# Nanobody design review: DNA polymerase III subunit chi

The target is DNA polymerase III subunit chi from Oxalobacter.

Target sequence: MTKIEFRTHIADKINYTCRWVRKAFLNAPDSRIVILSSDRNLLNRLDDALWTFSDSDFLPHAMLGDRLASRSPVLLTYDDQCEMPHHQILVNLSPAIPACYARFDRLIELVSTETADTEAGRQRYVHYRERGYALHHEMAK

Starting nanobody, numbered sequentially along the chain: QLQLVESGGGLVQAGGSMRLSCAASRNIEDDYVGWHRQAPGKQRELVAKIQPGRINYADSVKGRFTISRDNTKNTVYLQMNSLKVEDTAVYYCAAYLLDDRKVYWGQGTQVTVSS

The predicted pose of the binder on its target:
């Protein structure tokens, strides 16, 4: 059963996601991560940010559907309906419930300080709780 | 396993140019490759990195250094122009191989910029 973790009070989702990905690699270099957002502009900015974020190491990533996607440890996608090569970690940047979340070992729900996003995050939290998931919640730092 | 061998370092006067080479023991066309440097008493820092379709440089070298690759020779280059004394360091090639999910390092090559 998917383990669900909420990170709330995020001021900058792009910066937070980059830090989270880097930390995940430091802790577990074999991590396989899918990052989902329905906002294509946000994904394009994240794609650029992951390339430039660290001046000390690599943050390898590709858009789902790119030539190198199946070999890349981090995948970015706007489409939660397609087949995914990775099943370890799903990071959700979207306000909606990811259709594919149950296919992953871990779901990381990121919720910003923006009012509409906070409300959407509360609705997702209730959705998972009503389905019997154990939820872990931390405020972002 | 991957072996990376740096070459091309040496002594150069400030304002001069030098090209470093990083020869890989196998094809690295799809992988992440970077040049790092370590000056005496300092931490190792990124200088430039390249993957298919993308290049990034440290701010301190933008406009002066150019990273490139020749996939027919499995080699990545660092062209260093307008060299400054503060560019003096041991330069290391590093590669992250997608299939291995590991970073490999070369042994380094010394670059000394004299005033």

All structures and binding effects here are computed, not measured, and may be mistaken.

## The CDR3 edge near target R32

The first design, R101S/V103T, is expected to help binding and becomes the current lead. Binder R101 lies against target R32, putting two positive charges together, whereas serine forms a hydrogen bond with it. Binder T103 also rests on target F58, which valine only grazes. Either change could account for the gain.

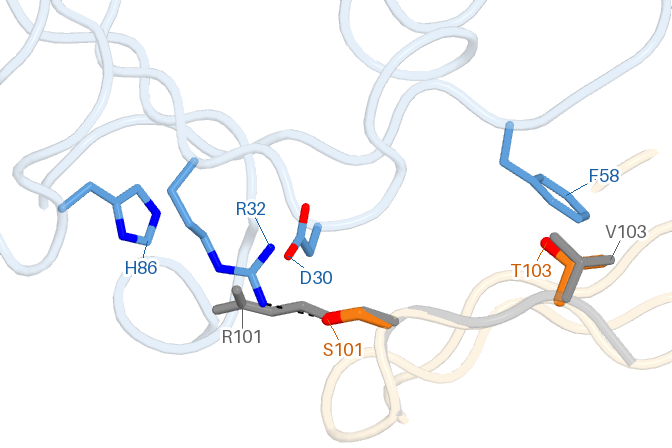
R101S/V103T near target R32 and F58, with old side chains in gray, new ones in orange and target residues in blue. Only one of the repeated predictions is pictured each time, with dashes for its possible hydrogen bonds; a bond that most other predictions lack is treated as absent in the text.

G53T/S101D leaves predicted affinity about the same, and the lead stands. Binder position 53 makes no lasting target contact with either residue. Aspartate at 101 turns the hydrogen bond with target R32 into a salt bridge, perhaps worth little once the cost of shedding water is paid.

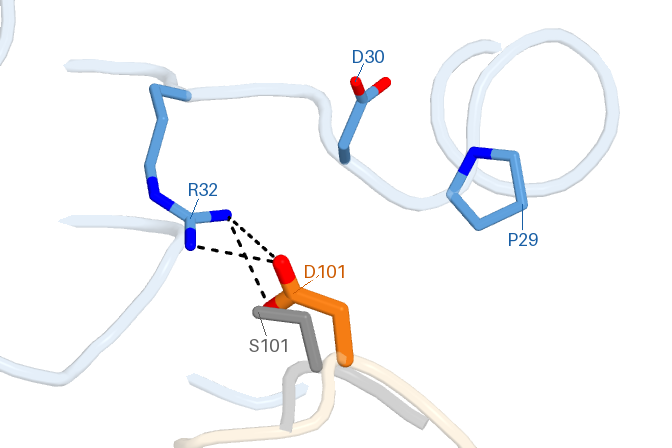
S101D beside target P29, D30 and R32.

## CDR1 on the aromatic and basic patches

With Y32M, predicted affinity is lower. Methionine still touches target W51, F58 and P60, but cannot reproduce the tyrosine's hydrogen bond to the backbone of target H61. Losing that bond and the flat ring appears to outweigh a new salt bridge between binder R54 and target D48.

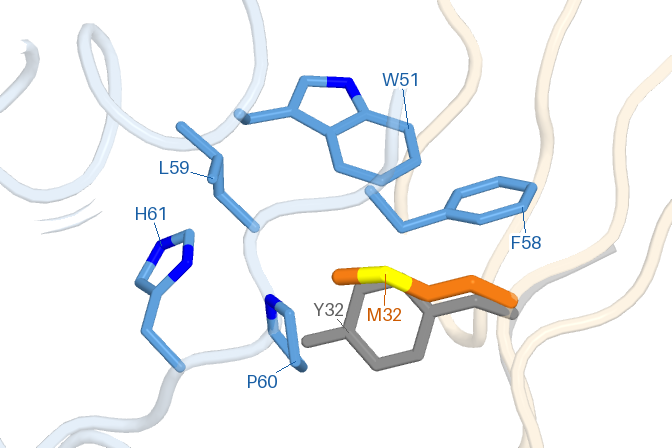
Y32M among target W51, F58, P60 and H61.

The predicted effect of binder D30E is negative. Aspartate pairs with both target R67 and R71, while the longer glutamate keeps R67 and the contact with target L68 but loses R71. Although binder R54 again picks up target D48, the shorter acid seems better placed to serve both arginines.

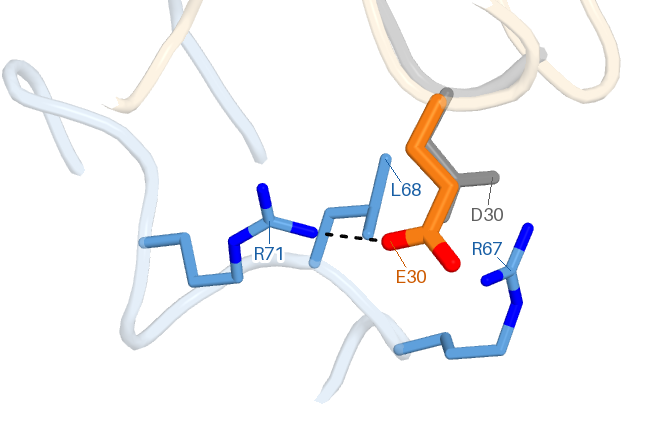
Binder D30E beside target R67, L68 and R71.

## Around target W51, F58 and L68

N56L has a positive predicted effect and joins the current lead. Asparagine at this CDR2 position touches target W51, and leucine extends the contact to target T52. A nonpolar side chain plausibly suits the indole ring and threonine methyl group better than an amide does.

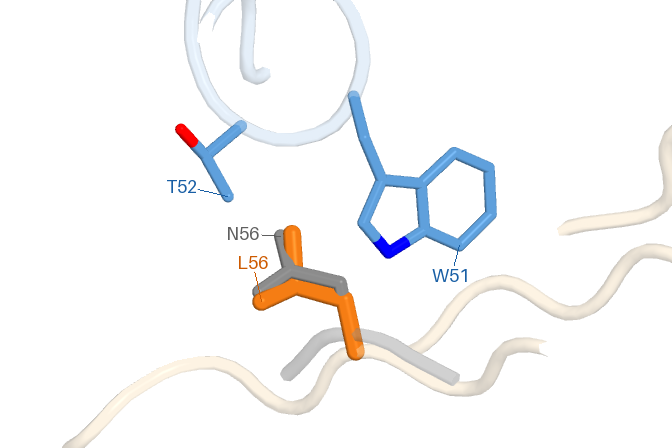
N56L next to target W51 and T52.

V33R, in CDR1, is expected to hurt. Both side chains only brush target F58, so the contacts do not explain the loss.

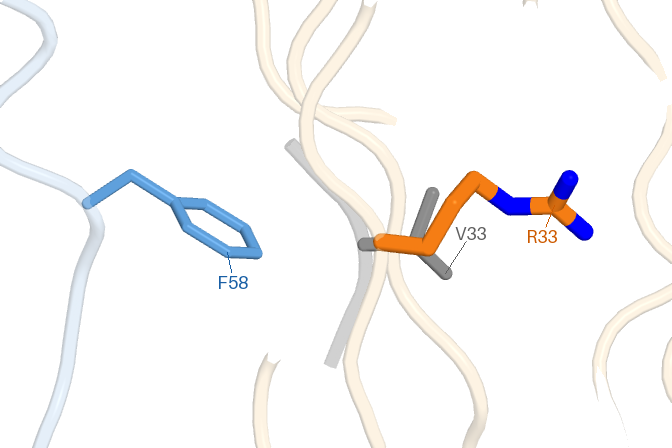
V33R near target F58.

Q51Y makes no appreciable difference to predicted affinity and is not kept. Tyrosine at this CDR2 position retains the contact with target W51 and reaches target L68. Meanwhile, binder R54 trades its hydrogen bond to the target D47 backbone for one to target H61. The wider contact brings no evident net benefit.

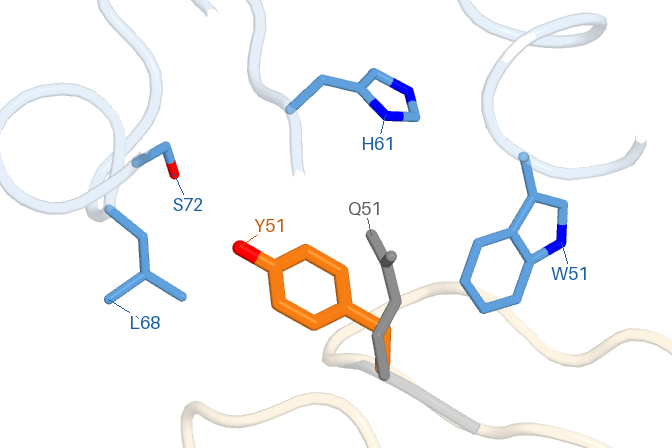
Q51Y with target W51, H61, L68 and S72.

Predicted affinity falls with L98Y in CDR3. Leucine sits against target L68 and R71, and tyrosine adds target S72 and P73. The ring may fit awkwardly, though the contacts themselves show no cause for the decline.

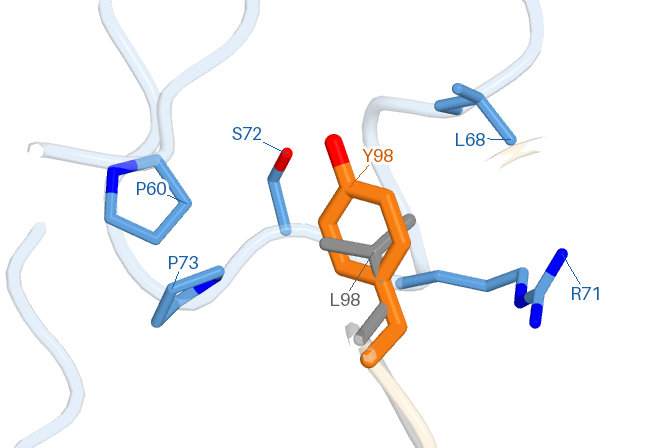
L98Y among target L68, R71, S72 and P73.

Q51H is expected to help and is carried forward with R101S/V103T and N56L. Like glutamine, histidine lies against target W51, while binder R54 loses its hydrogen bond to the target D47 backbone. No new contact explains the gain; a compact ring may simply fit the tryptophan better than either glutamine or the larger tyrosine.

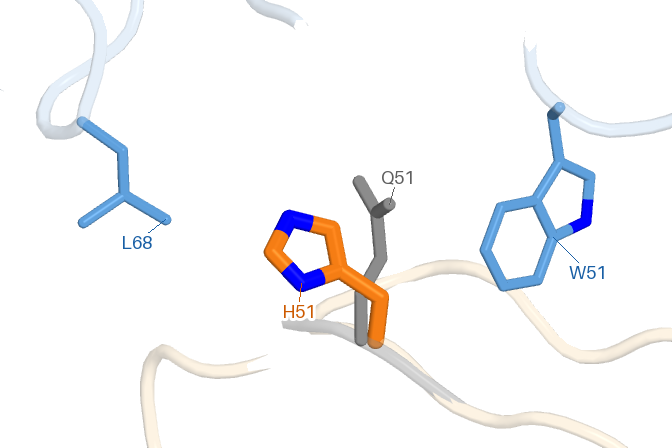
Q51H beside target W51 and L68.

## The nonpolar surface around target F58 and P60

For Y32D/L98V, the predicted effect is negative. Aspartate at binder 32 keeps only target F58, giving up W51, P60 and the H61 backbone bond. Valine at binder 98 holds target R71 but no longer reaches L68. Binder Y96 gains target P73, apparently too little to compensate, and either substitution could be responsible.

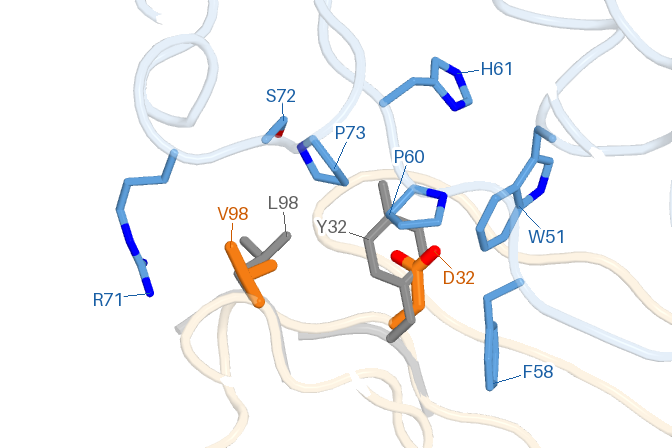
Y32D/L98V with target W51, F58, P60, H61 and R71.

P52L/Y96D lowers predicted affinity. Binder position 52 remains at the fringe of target R67 and L68. In CDR3, Y96 covers target F58 and P60, whereas aspartate meets only F58. Replacing a ring with a charge on this nonpolar surface is the likelier cause, although the proline's removal may also matter.

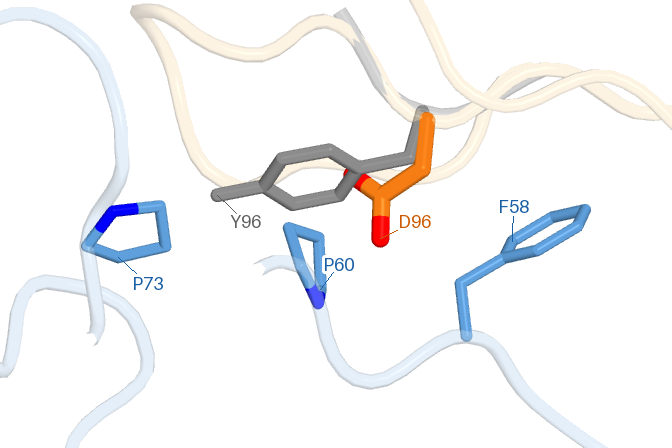
Y96D near target F58, P60 and P73.

Y32R/H51A is expected to hurt badly. Both positions still touch target W51, but arginine loses the tyrosine's contacts with target F58, P60 and H61. Elsewhere, binder L46 loses its backbone hydrogen bond with target D55, and binder L98 leaves target L68. These scattered losses suggest that the pair disturbs how the whole nanobody sits.

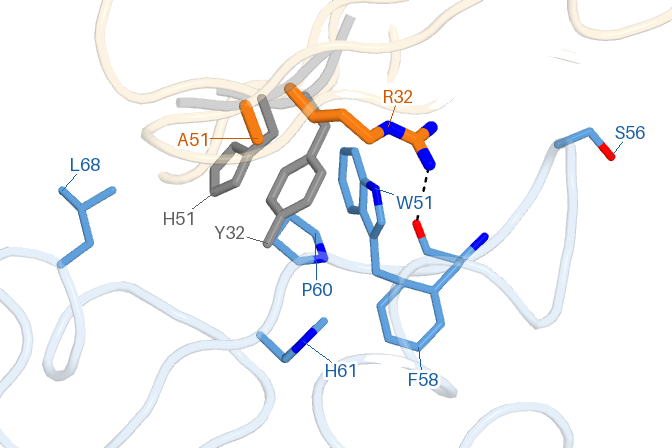
Y32R/H51A with target W51, F58, P60, H61 and L68.

Predicted affinity is lower for Y32L than for the current lead. Leucine preserves contact with target F58 and P60, but loses W51 and the bond to the H61 backbone. Taken with the methionine result, this suggests that hydrophobicity alone cannot replace the tyrosine.

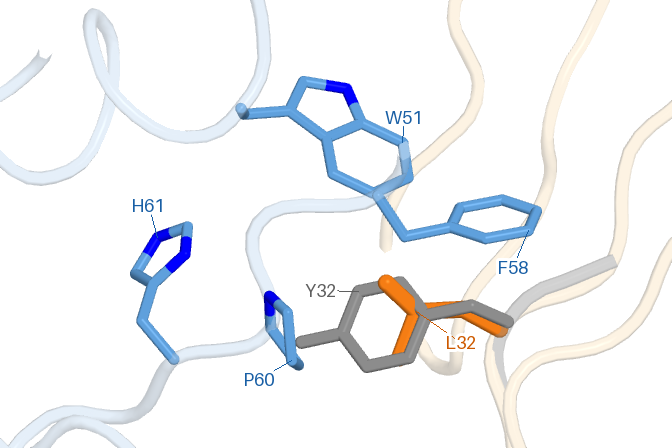
Y32L among target W51, F58, P60 and H61.

## The charged borders

R54M/I55E has a negative predicted effect. In the current lead, binder R54 in CDR2 forms salt bridges with target D47 and D48, hydrogen bonds to H61 and leans on W51. Methionine retains only the W51 contact. Binder position 55 hardly meets the target either way, so the lost polar contacts are the more likely cause, though neither substitution is tested alone.

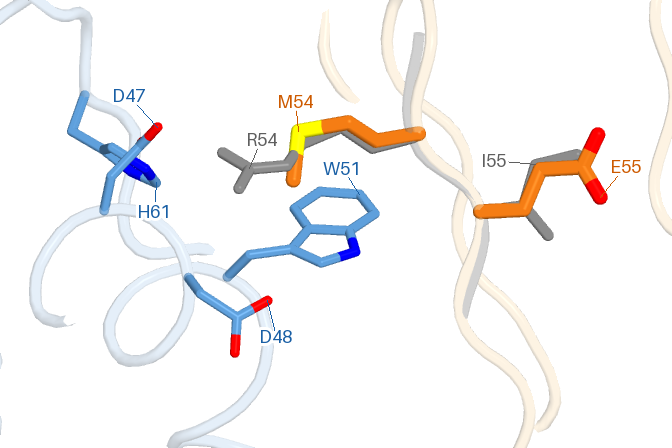
R54M/I55E near target D47, D48, W51 and H61.

Restoring the original arginine with S101R is predicted to be neutral, and serine stays. The hydrogen bond to target R32 again gives way to contact between like charges. This tolerance suggests that V103T may have supplied the first design's gain, although the surrounding sequence has since changed.

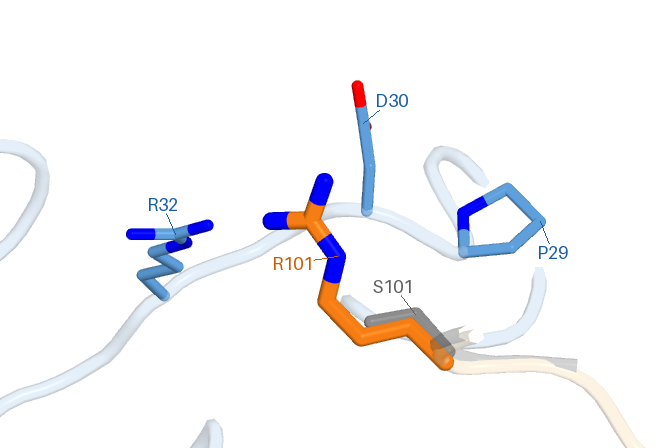
S101R beside target P29, D30 and R32.

With H51Y/P52W, predicted affinity is far lower. Binder position 51 stays on target W51. Tryptophan presses on target R67 and L68, which proline only skims, while binder L98 loses both target L68 and R71. The bulky ring may displace CDR3, and giving up histidine probably contributes too.

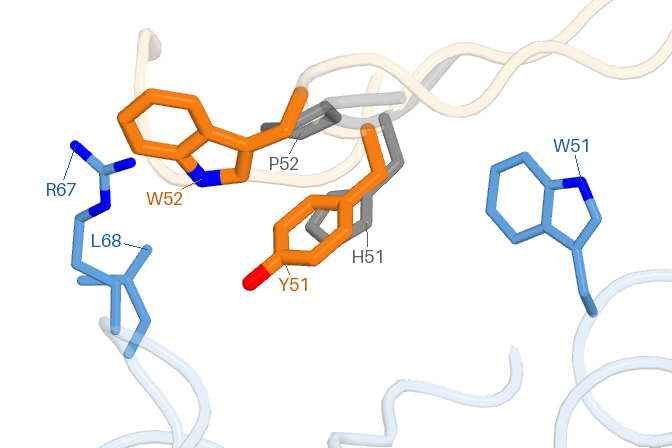
H51Y/P52W with target W51, R67 and L68.

## The whole interface

The best design overall is Q51H/N56L/R101S/V103T. Its predicted affinity is far higher than the starting nanobody's, and its interface is modelled with confidence.

Final sequence: QLQLVESGGGLVQAGGSMRLSCAASRNIEDDYVGWHRQAPGKQRELVAKIHPGRILYADSVKGRFTISRDNTKNTVYLQMNSLKVEDTAVYYCAAYLLDDSKTYWGQGTQVTVSS

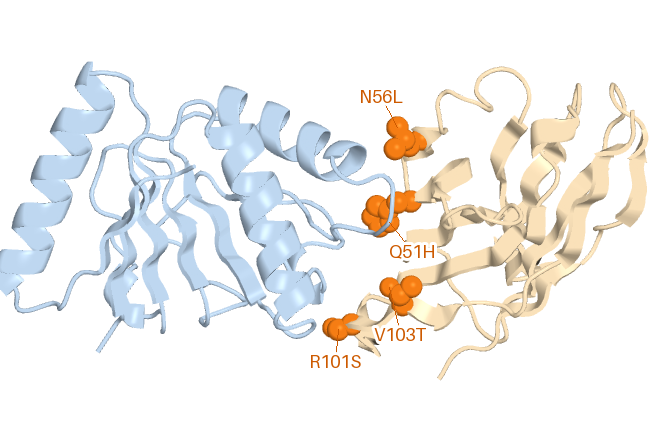
The final complex, with the target in pale blue, the binder in pale orange and the Q51H/N56L/R101S/V103T side chains as orange spheres.

The predictions favor a binder that covers target W51, F58 and P60 with well-fitted rings and nonpolar groups. Tyrosine at binder 32, combining packing with a bond to the target backbone, outperforms every replacement tried. Target W51 is best served by a compact histidine at binder 51 and leucine at 56. Binder Y96 and T103 appear useful against target F58, though that evidence comes from paired substitutions.

Around this center, the predictions favor a short acid at binder 30 for target R67 and R71, leucine at 98 for target L68, and probably arginine at 54 for target D47 and D48. Binder L46, K49 and D99 also make contacts but remain untested, while position 101 tolerates serine or either charge. The changes to avoid are arginine at binder 33, charged replacements for Y32 or Y96, and large aromatics at 98 or probably 52, where touching more of the target accompanies lower predicted affinity.